Mutations in a helical minibinder against a bacterial toxin

The target was a bacterial toxin, or possibly one domain of it, with this sequence: MDESIIAEHALKHGLLKEEIEQAWNHPLVVRHRISPNEGEIVAVGQTLSGGLVELVAARKGFVAIIFHAMKPPTKKALLELGLTRRKR

The binder was a 92-residue miniprotein with three helices, which started as: SLEELRRAMKAYVTATINKFEAALAGGEDREAIRREIERRLREAEENFREISALYEEVKDSVDEEVRRKMEVWMEGMKKWIAKLKSILEILN

Here is the predicted structure of the unmutated complex.
């Protein structure tokens, strides 16, 4: 994964910076969004304690600014990443 | 690689268990340590249920690399849970 910076807003759901860094560096699936959200990276990764974390980052030059991190991943994130079946 | 992932999980487990054992040997508050171990055990069990449910749902549809990563994580989580339970039995 790209070098990352954790934006303060990414901490709002109670994850520690260390947990966010672990999940960013141990991804299960990563997707680079396309129009209209080019430059956004969505991922689901795992902490070393085994937690699944959804992440969203914006690419700014050679770094990714992680602005969203949430545990557990939302159904929407799992669907976007192909980690679950579409709604019925 | 998957071996690097296994090593990272093992190192995390070893370092965390060593910290608990050192705190106990150093005469730190036994009840506070027991509560922290219990908290971590509940977290680990919840995490394991989550990854296990996801794995059962998607194991036949995701790329092999993703499936194998999930299996390595689940293997490591079983070991982590077993270690936490073992220490907790000693403390109870």
């Amino acid at each position: 994964m790209d070098e990352s910076i954790i934006a303060e807003h990414a901490l709002k759901h109670g994850l520690l910076k260390e947990e966010i860094e672990q999940a960013w560096n141990h991804p299960l699936v990563v997707r680079h969004r396309i129009s209209p959200n080019e430059g956004e990276i969505v991922a689901v990764g795992q902490t070393l304690s085994g937690g699944l974390v959804e992440l969203v980052a914006a690419r700014k030059g050679f770094v990714a600014i992680i602005f969203h991190a949430m545990k557990p991943p939302t159904k929407k994130a799992l669907l976007e990443l192909g980690l679950t079946r579409r709604k019925r | 690689s998957l071996e690097e992932l296994r090593r990272a999980m093992k190192a995390y487990v070893t370092a965390t268990i060593n910290k608990f054992e050192a705190a106990l040997a150093g005469g730190e508050d036994r009840e506070a340590i027991r509560r922290e171990i219990e908290r971590r055990l509940r977290e680990a069990e919840e995490n394991f249920r989550e990854i296990s449910a996801l794995y059962e749902e998607v194991k036949d549809s995701v790329d092999e690399e993703v499936r194998r990563k999930m299996e390595v994580w689940m293997e490591g989580m079983k070991k982590w849970i077993a270690k936490l339970k073992s220490i907790l039995e000693i403390l109870n």

The site on the target included the strand residues Leu28, Val29, Gln46 and Leu52, a loop at Leu48 and Ser49 leading into Gly50 and Gly51, and further loops around His26, Lys71 and Thr84. Every structure and binding effect described here was computed, and none was measured.

The first variant put tyrosine in place of Glu50, on the binder's second helix, where glutamate had only grazed the target's Leu52, Lys71 and Pro72. Taken alone, this mutation was predicted to give tighter binding than the starting design, and the variant became the current lead. The ring lay against the target's Leu52, Pro72 and Pro73, although the binder's Leu54 lost contact with target Leu83. This nonpolar patch probably suited an uncharged side chain better than a carboxylate.

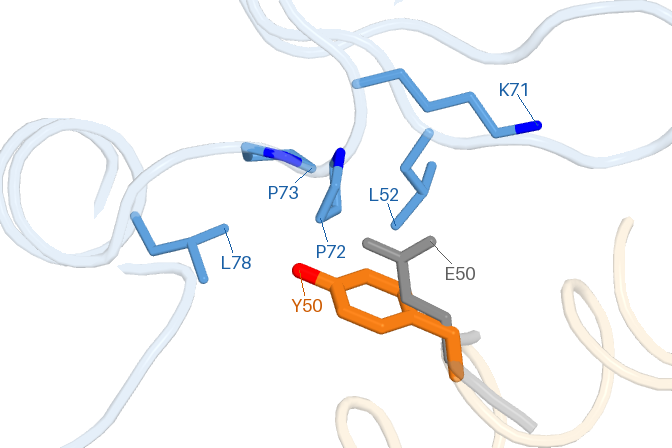
Tyrosine (orange) in place of Glu50 (gray), with the target's Leu52, Lys71, Pro72, Pro73 and Leu78 in blue. Each close-up shows one of several predicted models, with close polar atoms joined by dashes; the text goes by what most predictions agree on, which may be fewer bonds.

Next came leucine in place of Tyr12, a first-helix residue that rested on the target's Leu48 and Ser49. This variant was predicted to bind more loosely than the current lead and was set aside. Leucine kept the contact with Leu48 but lost Ser49, suggesting that the longer aromatic side chain covered this loop better.

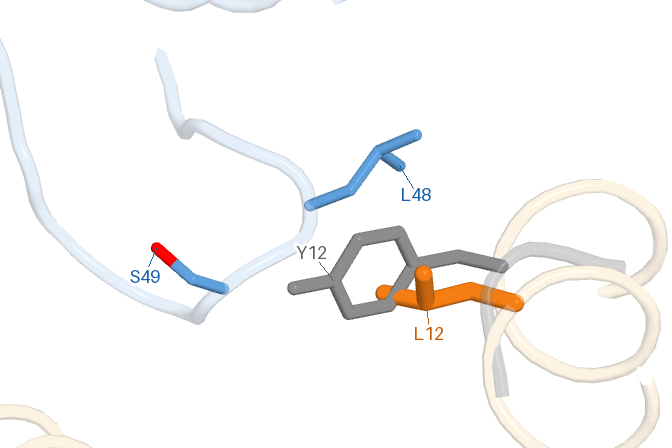
Leucine in place of Tyr12, beside the target's Leu48 and Ser49.

Alanine in place of Tyr12 altered the same contact with the target's Leu48 and Ser49. With alanine present, the binder's hold was expected to loosen, so tyrosine stayed. Alanine also reached only Leu48. Two side chains of different sizes thus shared one loss, pointing to Ser49 coverage as the likely value of tyrosine.

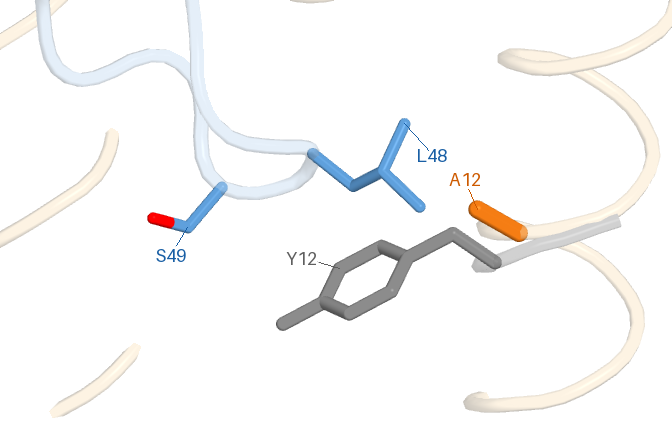
Alanine in place of Tyr12, beside the target's Leu48 and Ser49.

On the second helix, histidine was tried in place of Glu43, whose negative charge lay near the target's Glu19. The variant matched the current lead in predicted binding and was not kept. Histidine removed the like-charge pairing but made no lasting target contact, so the repulsion may have cost little.

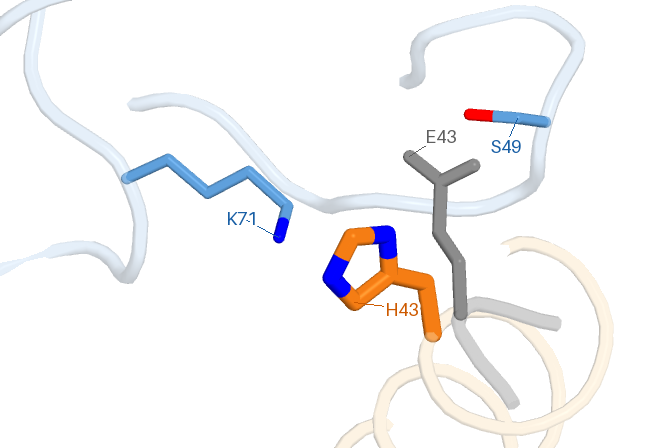
Histidine in place of Glu43, with the target's Ser49 and Lys71.

Farther along that helix, glycine went in place of Glu57, which leaned on the target's Thr84 and hydrogen-bonded to it and to the Arg85 backbone. By prediction, this variant bound about as tightly as the current lead, which stood. Glycine barely reached Arg85, suggesting that those polar contacts added little net benefit, as is common where water competes for them.

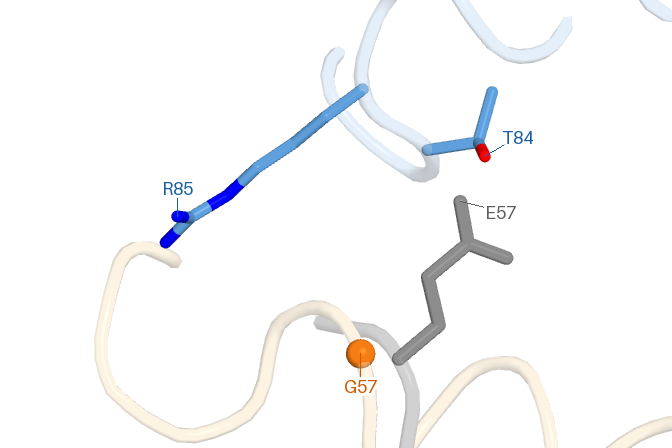
Glycine in place of Glu57, near the target's Thr84 and Arg85.

Tryptophan in place of Tyr50 enlarged the binder ring that lay on the target's Leu52, Pro72 and Pro73. Modelled binding was looser, and tyrosine was retained. Tryptophan met the same residues, but the binder's Glu57 lost its bond to the target's Arg85 backbone, and binder Trp73 left target Gly45. The extra bulk may have shifted how the binder sat.

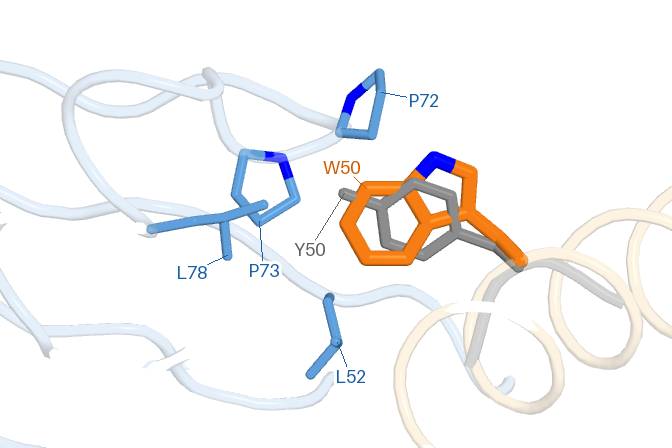
Tryptophan in place of Tyr50, with the target's Leu52, Pro72, Pro73 and Leu78.

Isoleucine in place of Tyr50 removed the ring from that same patch. The binder's grip was expected to hold, and the current lead was unchanged. Isoleucine only brushed the target's Leu52 and Pro72, so the earlier gain may have owed more to losing glutamate than to ring packing.

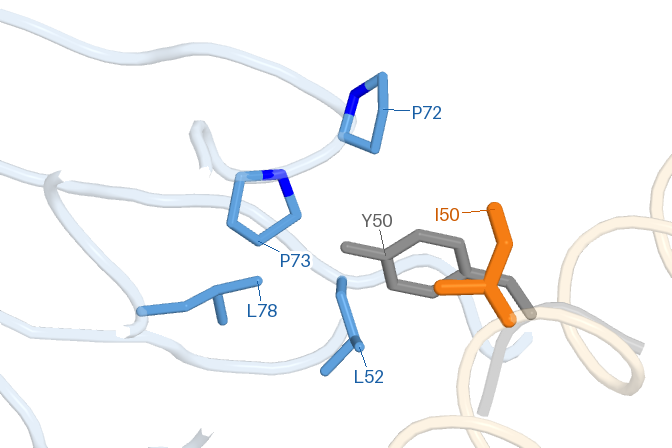
Isoleucine in place of Tyr50, with the target's Leu52, Pro72, Pro73 and Leu78.

On the third helix, tryptophan went in place of Lys69, which hydrogen-bonded to the target's Pro27 backbone and lay against Leu28. The variant was computed to match the current lead and was not adopted. Tryptophan gave up that bond and contacted the target's His26 and Leu28. Elsewhere, binder Trp73 gained a bond to the target's Gly50 backbone, while binder Leu54 left target Leu78. These changes plausibly cancelled out.

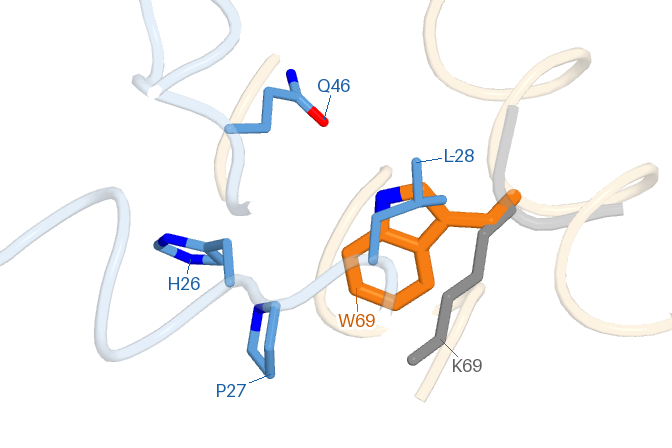
Tryptophan in place of Lys69, with the target's His26, Pro27, Leu28 and Gln46.

Isoleucine in place of Val66 lengthened a third-helix side chain seated on the target's Leu28 and Val29. On its own, it was predicted to leave binding about the same, and valine stayed. Both contacts survived, so the site appeared to accept either beta-branched residue.

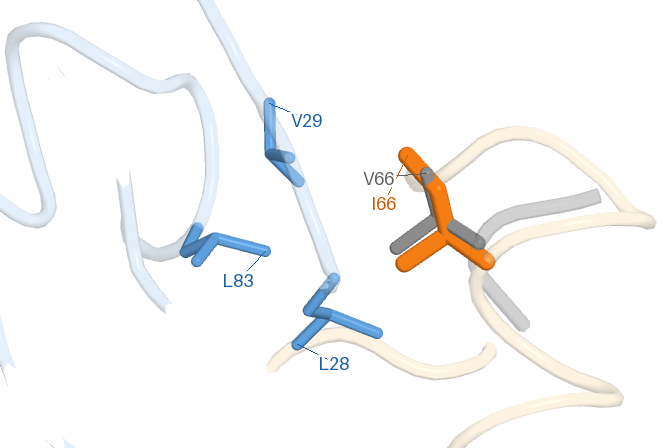
Isoleucine in place of Val66, with the target's Leu28, Val29 and Leu83.

Another variant carried isoleucine in place of Val72, a third-helix residue with no consistent target contact. It was modelled as binding much like the current lead and was not kept. Isoleucine did not engage the target either, which probably explained the result.

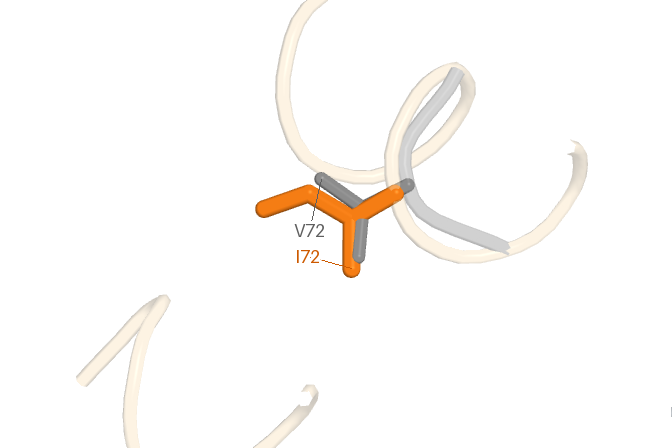
Isoleucine in place of Val72, with no target residue near enough to be drawn.

Tyrosine was then tried in place of Ala44, which sat on the second helix just within reach of the target's Ser49. The predicted hold stayed about level, and alanine remained. The ring did settle against Ser49, but covering more of a small polar residue apparently offered little.

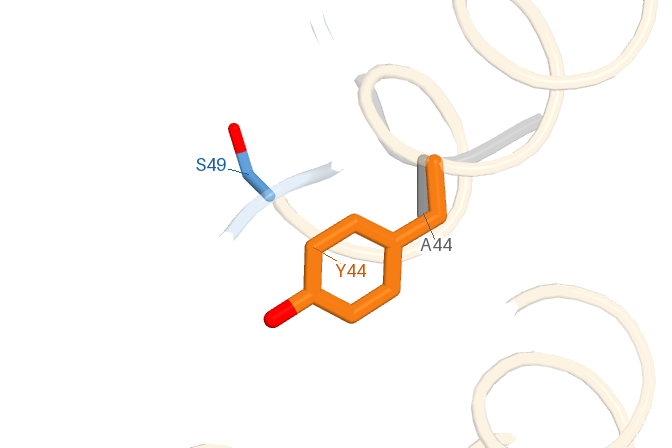
Tyrosine in place of Ala44, beside the target's Ser49.

Tryptophan in place of Ile51 changed a second-helix residue that lightly touched the target's Leu52. With it, the binder was predicted to equal the current lead, which was retained. Tryptophan reached the target's Leu28, Gln46 and Leu52 and hydrogen-bonded to the Gly50 backbone. Binder Ser61 gained a bond to the target's Thr84 backbone, but binder Glu57 lost its contacts with target Thr84 and Arg85. The large ring seemed to redistribute the interface without net benefit.

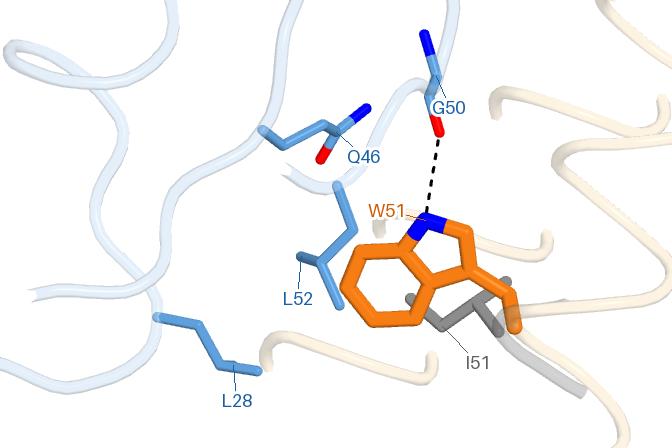
Tryptophan in place of Ile51, among the target's Leu28, Gln46, Gly50 and Leu52.

On the first helix, threonine went in place of Met9, which skimmed the target's Gln46 and Leu48. Taken alone, it was expected to bind about as tightly as the current lead, and it was not carried forward. Threonine kept only a faint contact with Leu48, and methionine had probably contributed little in this setting.

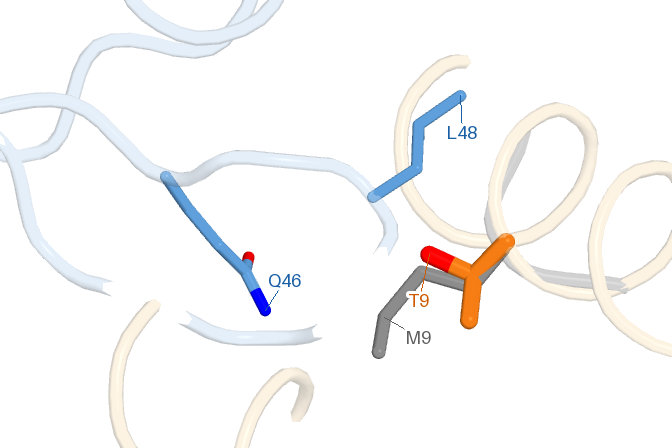
Threonine in place of Met9, near the target's Gln46 and Leu48.

Histidine in place of Asn47 altered a second-helix residue that lay over the target's Gly50 and Gly51 and hydrogen-bonded to the Ser49 backbone and to Lys71. Computed binding was about the same, so asparagine stayed. Histidine still covered the glycines and bonded to Ser49, but traded Lys71 for the Gly51 backbone. Either polar side chain seemed able to serve this exposed stretch of backbone.

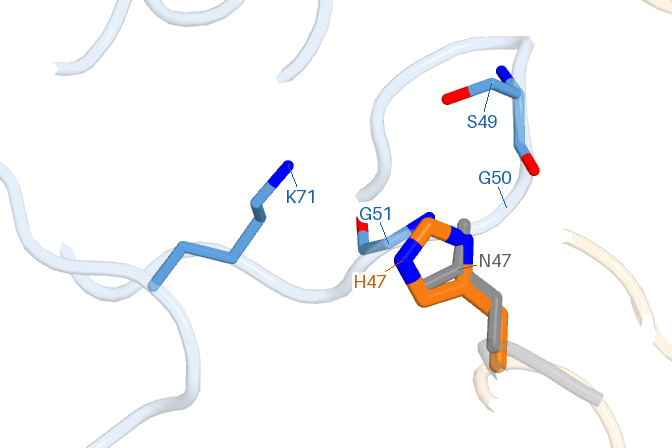
Histidine in place of Asn47, with the target's Ser49, Gly50, Gly51 and Lys71.

Leucine in place of Val66 reshaped the binder's contact with the target's Leu28 and Val29. With leucine present, the hold was predicted to loosen, and the variant was dropped. Leucine touched Leu28 but lost Val29. Since the equally large isoleucine had kept both, branching close to the backbone probably mattered more than size.

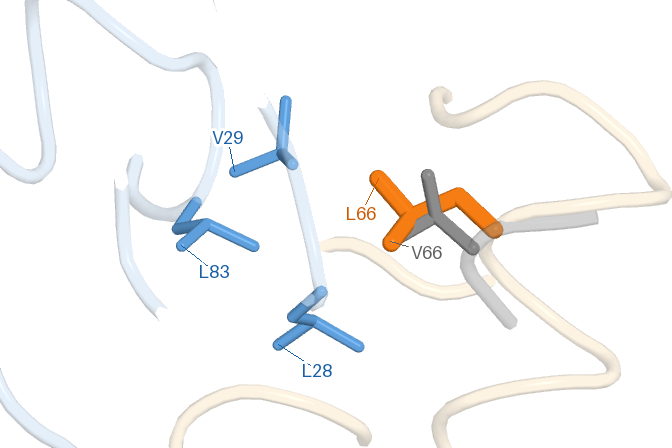
Leucine in place of Val66, with the target's Leu28, Val29 and Leu83.

Threonine went in place of Met77, a third-helix residue that rested on the target's Gly50. This variant outperformed the current lead in predicted binding and replaced it. Threonine only grazed the target's Ser49 and Gly50, while binder Trp73 gained a hydrogen bond to the Gly50 backbone. The shorter side chain may have relieved crowding, since that bond had also appeared with tryptophan at position 69 without a net gain.

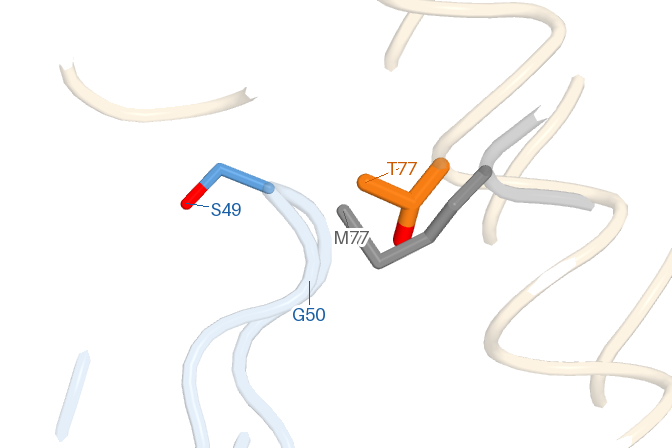
Threonine in place of Met77, near the target's Ser49 and Gly50.

One helical turn away, serine went in place of Trp73, which contacted the target's Gln46, Gly50 and Leu52 and made that backbone bond. The variant was predicted to bind more tightly and became the current lead, keeping Tyr50 and Thr77. Serine hydrogen-bonded to target Gln46. The binder's Ala8 and Met9 now pressed on target Leu48, and its Tyr50 bonded to the target's Pro73 backbone. Removing the bulky ring probably let the other helices settle closer.

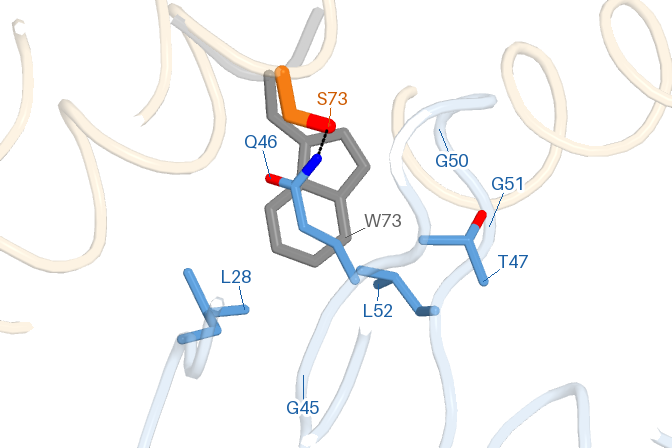
Serine in place of Trp73, with target residues including Leu28, Gln46, Gly50 and Leu52.

Arginine in place of Glu57 reversed the charge of a binder residue that by then formed a salt bridge with the target's Arg85. The variant was modelled as binding much like the current lead and was not kept. The new arginine scarcely touched Arg85. As with glycine, the result suggested that this position contributed little.

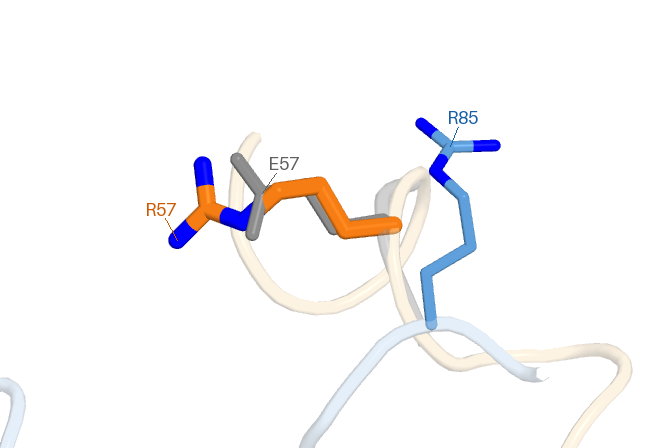
Arginine in place of Glu57, near the target's Arg85.

The best design combined tyrosine in place of Glu50, threonine in place of Met77 and serine in place of Trp73. It was predicted to bind far better than the start, with a confidently modelled interface. Its sequence was: SLEELRRAMKAYVTATINKFEAALAGGEDREAIRREIERRLREAEENFRYISALYEEVKDSVDEEVRRKMEVSMEGTKKWIAKLKSILEILN

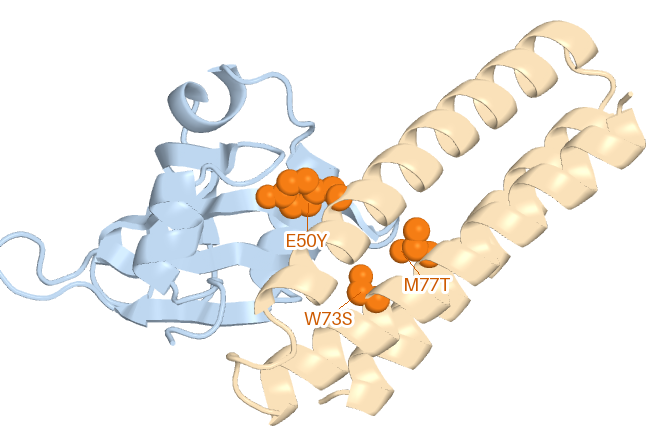
The final complex, with the target in pale blue, the binder in pale orange and the side chains of Tyr50, Ser73 and Thr77 as orange spheres.

Overall, the predictions favored an interface carried by binder positions 12, 50 and 66. Position 12 preferred tyrosine spanning the target's Leu48 and Ser49. Position 50 suited an uncharged residue, tyrosine or isoleucine, beside the target's Leu52 and Pro72, and position 66 suited valine or isoleucine against the target's Leu28 and Val29. Asparagine or histidine at 47 supplied hydrogen bonds to the target's backbone. Facing the target's Gln46 and Gly50, the predictions favored small polar residues at 73 and 77, although serine at 73 was tested only alongside threonine at 77. They disfavored leucine or alanine at 12, glutamate or tryptophan at 50, leucine at 66, and the original bulky residues at 73 and 77. Larger rings at 44, 51 or 69 and charge changes at 43 or 57 brought no predicted gain.